# A nanobody against magnesium-dependent phosphatase-1

The target was magnesium-dependent phosphatase-1 from Tetranychidae: MKLTSLLRAAGKPRLAMIDLDFTLWPWGVDKFKMVPPYFKKDDGVYDSKGVKMEPFPEAEKALRLIKEHGIDLAAVSRSYYYHGGPVLLFYYGWSELFAHQEVFPARKTHHVTKLHEATGIPYSEMLLFDDEKRNIDDLSPLGVHCVEVNPNQGLTLNLVKKALESFGQLSGDQQQRAKIAG

The starting nanobody, numbered sequentially like the target, was: QVQLQESGGGLVQAGDSLRLSCAASGRTIDDYDMGWFRQAPGKEREFVAASYGVDLYADSVKGRFTISRNNAKNTVYLQMNSLKPEDTAVYYCVAQAPDRSFNLFRSSAYDYWGQGTQVTVSS

This is the structural model for those sequences.
């Protein structure tokens, strides 16, 4: 028996998977409404036509709140334009917040499986924030705790707080049931 | 599989310029994401620059270093101007196939590495 196992904070996820488009910013990078290449000026990030690219107003604070709880972040995206998201994360200064970035055009079951294999983190200890119901429908049966993001608001502080509180209640029940069954 | 060989390192004085070259073989670099990392003694490898759809630079080198390519010669360059003693390090050319995303600041994201070339900047 390891002391660290006894001291592990019950009821929090070990990994939070964060969708990019319509979760951190109000566009899809592979739809090219914002025209690549993107570039950073002293006062912000811009597309090739000079349109300013502003993320959702609470996105950064929400990401940092998750990190402050000791939860690793993974970016997960189905985008065919695989440079777009990572470049934006870099320009906004958010690349260092993410322990993992998985951006490729497949069902997100592939992204989650890859993260599970790379980290050893059980699906039941993973949290997903995603604006698309199809991704939630694909991942919930695996035991991932999925949170639907409003694509008009993106990731917010309130959504994160509610998700972490809800996760703690569900995980506590699961841990208690495992002890009784075991 | 791409193979990478750096050259152009050496001993220079603060304020000098130096150009590193990275010759690639085995495959053309046209579609590869290319970059440079460096490692000073006793420190972790750190990101310097990347050609990743656009040219990206670490804050510590922005405005002084320029990454560029010559696809006809299958070569990537790092032009280093206004060198400082803090730039002293082994410089590594790195490459990754462009068919997937990765965290470009992490050395573990790159599959292909050169052997490194020493740059020493004396004050």
């Amino acid at each position: 028996m390891k002391l660290t196992s006894l001291l592990r904070a019950a009821g929090k996820p070990r990994l939070a998977m964060i969708d990019l488009d319509f979760t951190l910013w109000p566009w899809g990078v592979d739809k090219f409404k914002m025209v690549p290449p993107y570039f950073k000026k002293d006062d912000g990030v811009y597309d090739s036509k000079g349109v300013k690219m502003e993320p959702f107003p609470e996105a950064e604070k929400a990401l940092r709140l998750i990190k402050e709880h000791g939860i690793d972040l993974a970016a997960v995206s189905r985008s065919y334009y695989y440079h777009g998201g990572p470049v934006l994360l870099f320009y906004y200064g958010w690349s260092e917040l993410f322990a993992h970035q998985e951006v490729f055009p497949a069902r997100k079951t592939h992204h989650v499986t890859k993260l599970h294999e790379a980290t050893g983190i059980p699906y039941s200890e993973m949290l997903l924030f995603d604006d698309e119901k199809r991704n939630i429908d694909d991942l919930s049966p695996l035991g991932v705790h999925c949170v639907e993001v409003n694509p008009n608001q993106g990731l917010t502080l309130n959504l994160v707080k509610k998700a972490l509180e809800s996760f703690g209640q569900l995980s506590g029940d699961q841990q208690q049931r495992a002890k009784i069954a075991g | 599989q791409v193979q990478l060989q750096e050259s152009g390192g050496g001993l220079v004085q603060a304020g000098d310029s130096l150009r590193l070259s990275c010759a690639a073989s085995g495959r053309t670099i046209d579609d590869y994401d290319m970059g440079w990392f460096r490692q000073a003694p006793g420190k972790e490898r750190e990101f310097v620059a990347a050609s990743y759809g656009v040219d990206l630079y670490a804050d510590s080198v922005k405005g002084r270093f320029t990454i560029s390519r010559n696809n006809a010669k299958n070569t990537v360059y790092l032009q280093m101007n206004s060198l400082k003693p803090e730039d002293t390090a082994v410089y590594y050319c790195v490459a990754q196939a462009p068919d997937r995303s990765f965290n470009l600041f992490r050395s573990s994201a790159y599959d292909y590495w050169g052997q490194g070339t020493q740059v020493t900047v004396s004050s």

All structures and binding effects described here were computed, not measured.

## 1. Y52F

Let's begin in the binder's CDR2, where Tyr52 rested against the target's His83, Pro86 and Val87. The variant ranked better and became the parent sequence. Phenylalanine kept those contacts, and binder Val54 gained target Pro37. This largely nonpolar patch probably suited a ring without a hydroxyl.

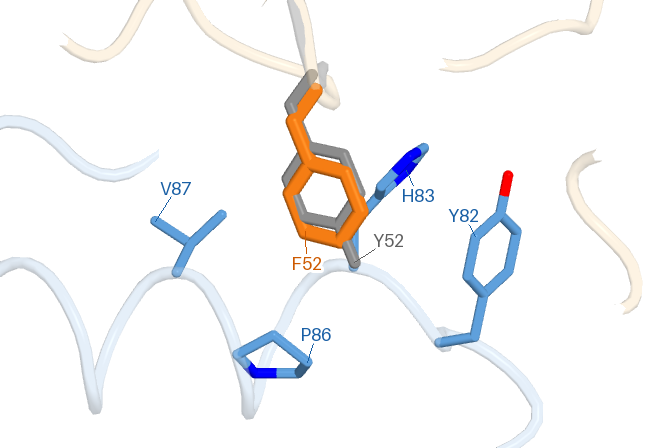
Y52F beside target His83, Pro86 and Val87, with the old side chain gray, the new one orange and target residues blue. Throughout, dashed lines are the polar contacts of just the one model drawn; a bond that most other predictions lack is treated as absent in the text.

## 2. L56T/S101V

Binder Leu56 lay against target Phe90 and Tyr91, while Ser101, in CDR3, hydrogen-bonded to the backbone of target Val103. This pair badly underperformed the parent sequence in silico. No reliable binding position emerged, so the contacts could not assign blame.

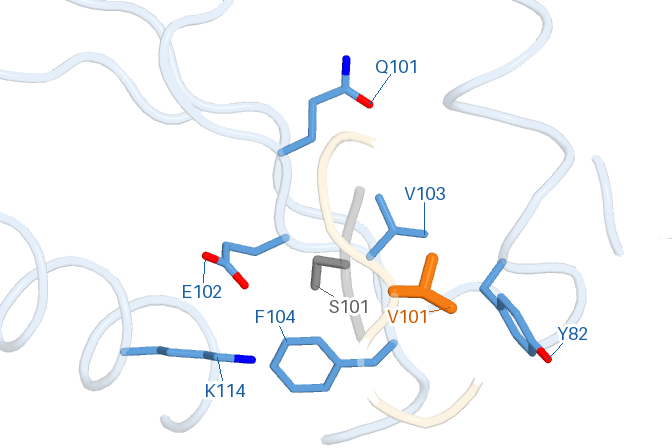
S101V near target Tyr82 and Val103.

## 3. F52L

Here leucine replaced the binder ring lying on target His83, Pro86 and Val87. The result was a far poorer predicted binder, with no dependable placement on the target. Leucine is also hydrophobic, so the ring's broad, flat shape may have mattered.

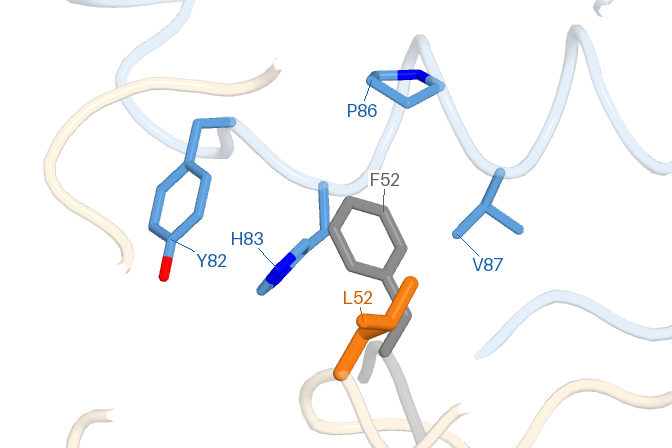
F52L with target His83, Pro86 and Val87.

## 4. Y57G

Binder Tyr57 only grazed target Phe90. With glycine there, the design ranked far worse, and its placement was uncertain. So faint a contact hardly explained this; perhaps flexible glycine loosened CDR2.

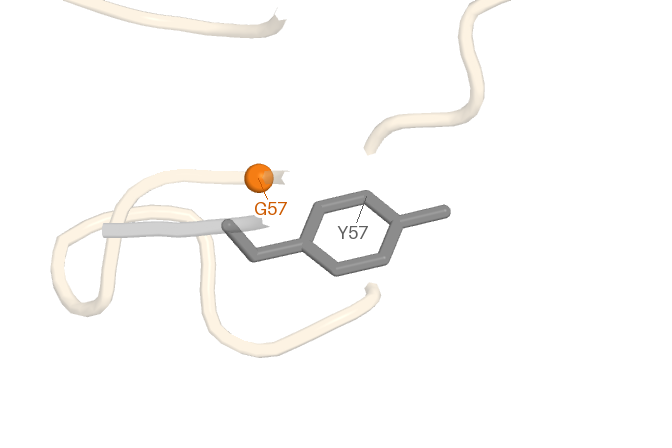
Y57G, with no target residue near enough to be drawn.

## 5. D99N/S101A/F102T

Now consider the binder's CDR3. Asp99 had no steady partner, Ser101 bonded to the backbone of target Val103, and Phe102 brushed target Pro86 and Gln101. The variant outperformed the parent sequence by a wide margin in silico and replaced it.

Binder Ala101 nestled against target Tyr82 and Val103, pairing backbone to backbone with the latter, while Asn99 and Thr102 made only light contact. Binder Arg100 gained a salt bridge to target Glu102. The loop probably sat better against the target's strand, though no single mutation could take the credit.

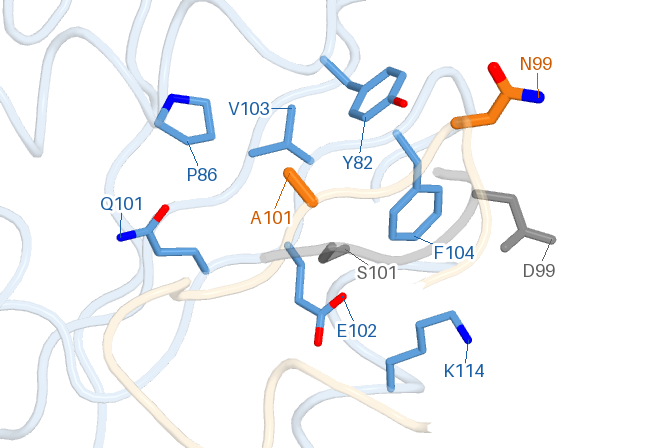
S101A and D99N near target Tyr82, Glu102 and Val103.

## 6. L104F

Binder Leu104 leaned on target Phe90. Phenylalanine made a better predicted binder and was carried forward. Its ring reached target Pro86 as well, plausibly covering more of the helix's nonpolar face. Nearby, binder Asn103 traded a hydrogen bond to the backbone of target Ser95 for one to target Gln101.

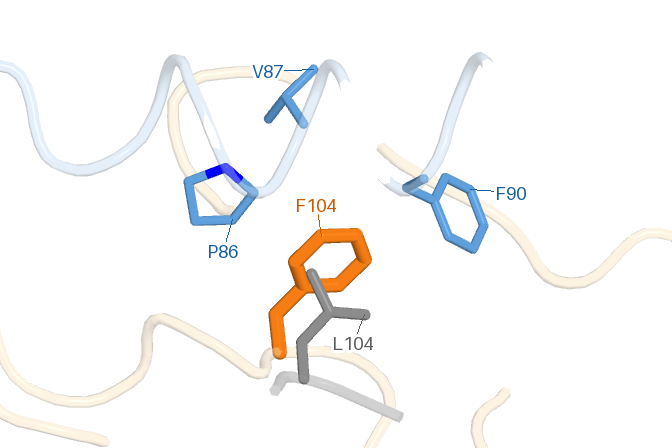
L104F beside target Pro86 and Phe90.

## 7. F52L/G53L/F105T

In the binder, Phe52 covered target His83, Pro86 and Val87, Gly53 skimmed His83, and Phe105 rested on target Ser95. Together these mutations ranked far worse. Leu52 held only His83, while Leu53 reached target Tyr81 and Thr105 met target Phe90. Binder Asp33 lost its hydrogen bond to target Tyr82. Given variant 3, F52L alone might have accounted for the drop.

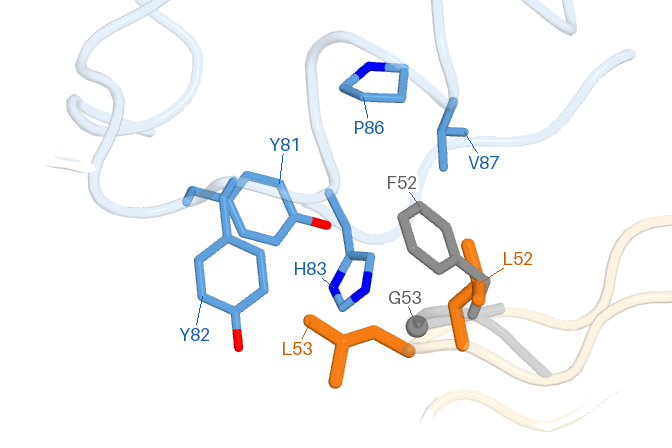
F52L and G53L near target Tyr81, His83, Pro86 and Val87.

## 8. V54A/P98L

Binder Val54 touched target Pro37 and Val87, and binder Pro98 sat against target Tyr82. In silico, the variant underperformed heavily. Both replacements made only glancing contact, and binder Asp33 let go of Tyr82. Alanine may have been too short, or CDR3 may have needed proline's stiffness.

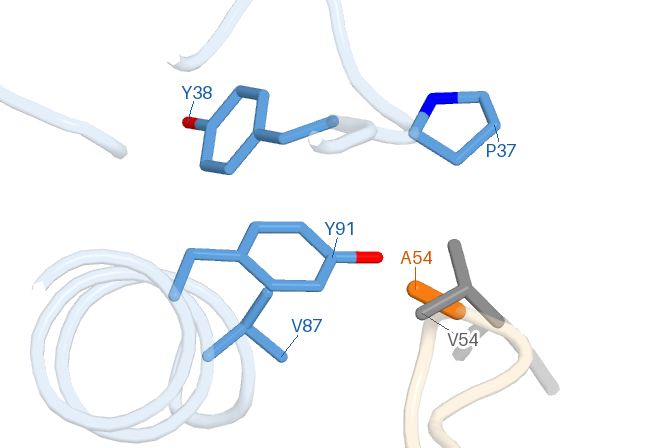
V54A among target Pro37, Tyr38, Val87 and Tyr91.

## 9. F52P

This time proline replaced binder Phe52 over target His83, Pro86 and Val87. It was a much poorer predicted binder. Of those partners, only His83 remained, and binder Asp33 again lost target Tyr82. Proline's small, nonaromatic ring presumably could not span the patch.

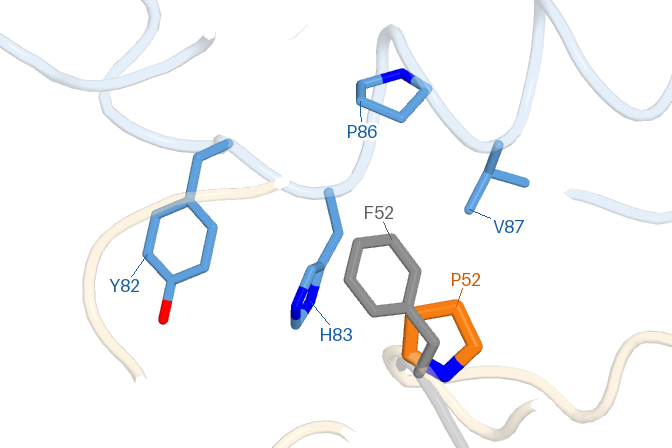
F52P with target His83, Pro86 and Val87.

## 10. T102V/N103E/F104L

Binder Thr102 brushed target Gln101, Asn103 hydrogen-bonded to it, and binder Phe104 covered target Pro86 and Phe90. The variant ranked far below the parent sequence, and the complex could not be modelled with confidence. F104L undid an earlier gain, and the new glutamate may have been unwelcome near target Glu102, but neither effect was isolated.

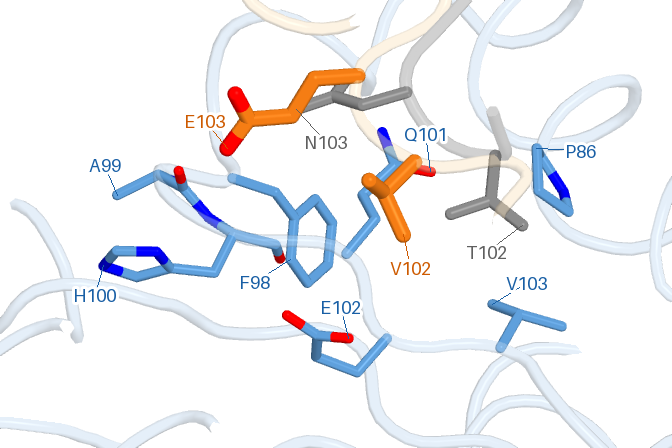
N103E and T102V near target Gln101 and Glu102.

## 11. F105P

Binder Phe105 lay against target Ser95. With proline, the design ranked about the same, and the parent sequence stayed. Proline touched both Ser95 and target Phe90, while binder Leu56 picked up target Val87. An aromatic ring seemed dispensable here.

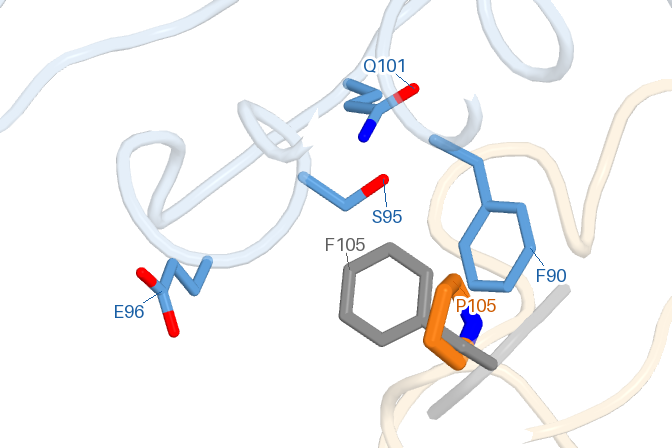
F105P beside target Phe90 and Ser95.

## 12. V54L

Back in CDR2, binder Val54 bridged target Pro37 and Val87. Leucine, one carbon larger, gave a far poorer predicted binder. It kept Val87 but lost Pro37, and binder Asp33 came away from target Tyr82. The longer side chain may have pushed the interface out of alignment.

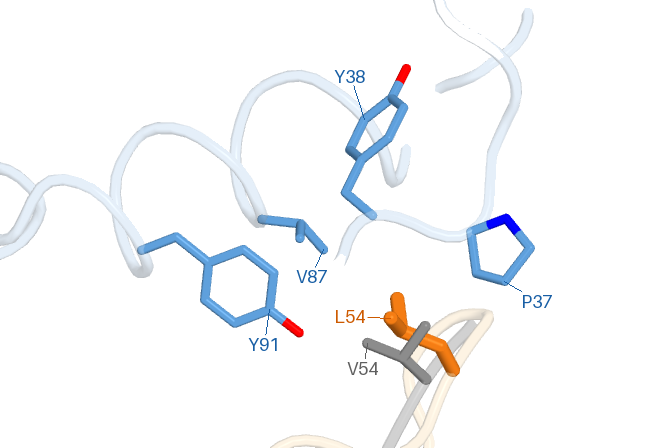
V54L near target Pro37 and Val87.

## 13. G53R/V54L

Binder Gly53 lightly touched target His83, and Val54 contacted target Pro37 and Val87. This combination severely underperformed in silico and yielded no trustworthy arrangement of the complex. Since V54L had already fared badly alone, arginine's own effect remained unknown.

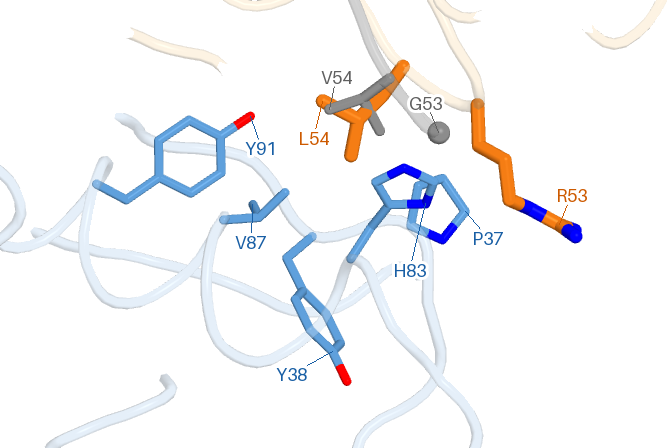
V54L and G53R near target Pro37, His83 and Val87.

## 14. Y57F/F105Y/R106Y

Binder Tyr57 grazed target Phe90, Phe105 rested on target Ser95, and Arg106 skimmed target Ser95, Glu96 and Phe98. The variant ranked much worse. Tyr105 shifted onto Phe90, while the other replacements kept the same faint contacts. That explained little, although removing a positive charge near Glu96 might have contributed.

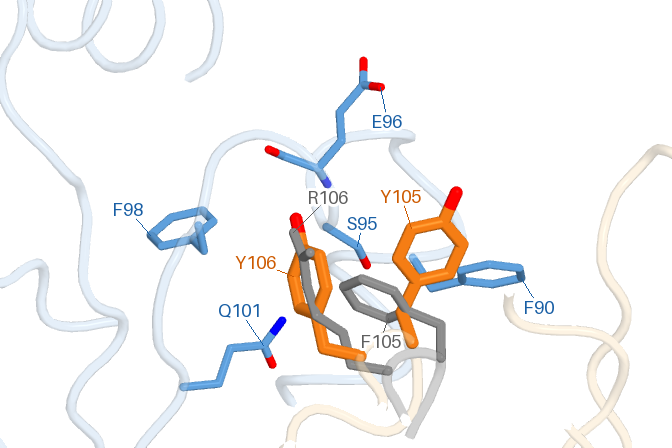
F105Y and R106Y near target Phe90, Ser95, Glu96 and Phe98.

## 15. L56T

Binder Leu56, which lay across target Phe90 and Tyr91, was now changed on its own. Threonine made a far poorer predicted binder. It no longer reached Tyr91, and binder Asp33 lost target Tyr82. A shorter, more polar side chain probably covered these aromatic rings poorly, which could also explain variant 2.

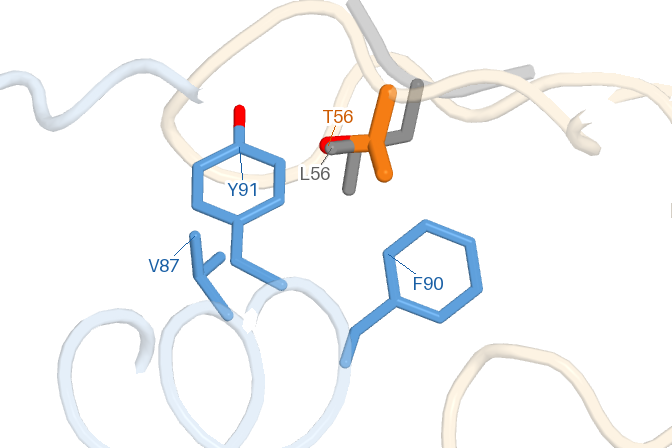
L56T beside target Val87, Phe90 and Tyr91.

## 16. D33K

In the binder's CDR1, Asp33 hydrogen-bonded to target Tyr82 and His83. Reversing its charge left the design ranking far worse. Lysine found no steady partner; binder Phe52 also lost target Pro86, and Val54 lost target Val87. Aspartate's short, hydrogen-bond-accepting side chain likely anchored this region in a way lysine could not.

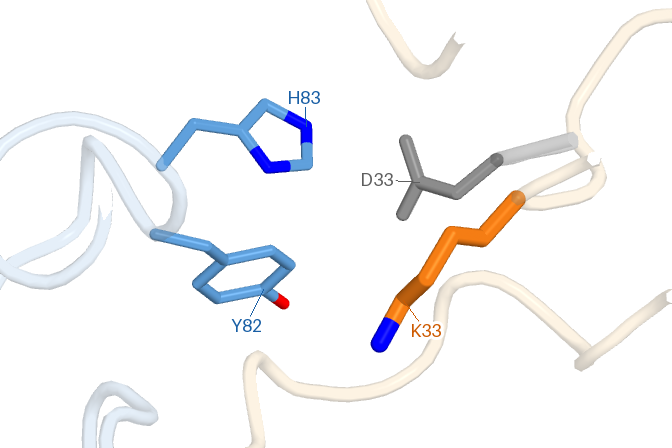
D33K with target Tyr82 and His83.

## 17. N99G/F105S

Binder Asn99 hydrogen-bonded through its backbone to target Tyr82, and Phe105 rested on target Ser95. The variant outperformed the parent sequence in silico and took its place. Glycine kept the backbone bond, which needs no side chain, while serine only brushed target Phe90. Binder Leu56 gained target Val87, and Asn103 lost its hydrogen bond to target Gln101. Smaller residues may have let CDR3 settle, but the contacts did not clearly explain the gain or separate the mutations.

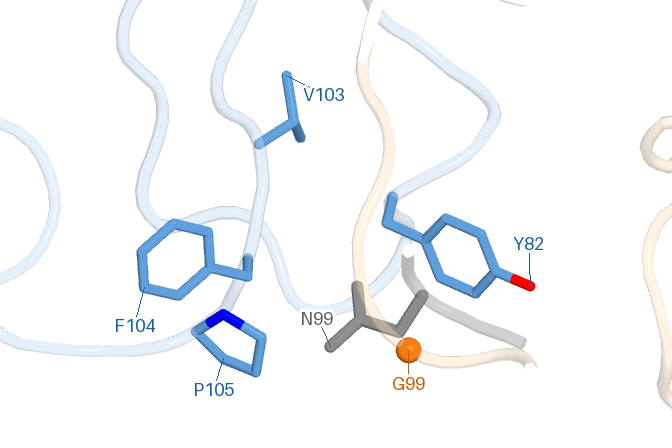
N99G near target Tyr82, Val103, Phe104 and Pro105.

## What the predictions favored

Variant 17 was the best design overall. It carried Y52F/D99G/S101A/F102T/L104F/F105S and ranked far better than the starting nanobody, with a confidently modelled interface.

Its sequence was: QVQLQESGGGLVQAGDSLRLSCAASGRTIDDYDMGWFRQAPGKEREFVAASFGVDLYADSVKGRFTISRNNAKNTVYLQMNSLKPEDTAVYYCVAQAPGRATNFSRSSAYDYWGQGTQVTVSS

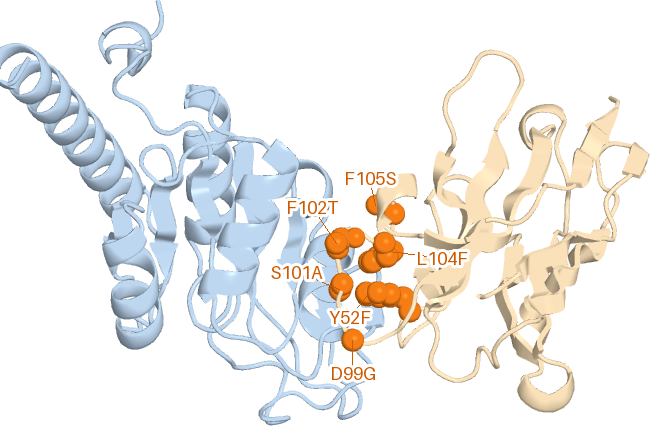
The final complex, with the target pale blue, the binder pale orange and side chains that differ from the start as orange spheres.

So what did this target want? The predictions favored well-fitted hydrophobic cover for its helical face at Pro86, Val87, Phe90 and Tyr91. On the binder, that meant phenylalanine at 52 and 104, compact valine at 54 and leucine at 56, with the unmutated framework residue Phe47 also resting on target Phe90.

Polar contacts bordered this core. Binder Asp33 bonded to target Tyr82 and His83, Arg100 paired with target Glu102 despite lying near positively charged target Lys114, and Arg106 bonded to the backbone of target Phe98 and Ala99. Small residues at binder positions 99 and 101 accompanied backbone bonds to target Tyr82 and Val103, although they were tested only in combinations. Binder position 105 needed no aromatic ring.

In the binder, the predictions argued against leucine or proline at 52, leucine at 54, threonine at 56, lysine at 33, and glycine at 57, even though the tyrosine there scarcely met the target.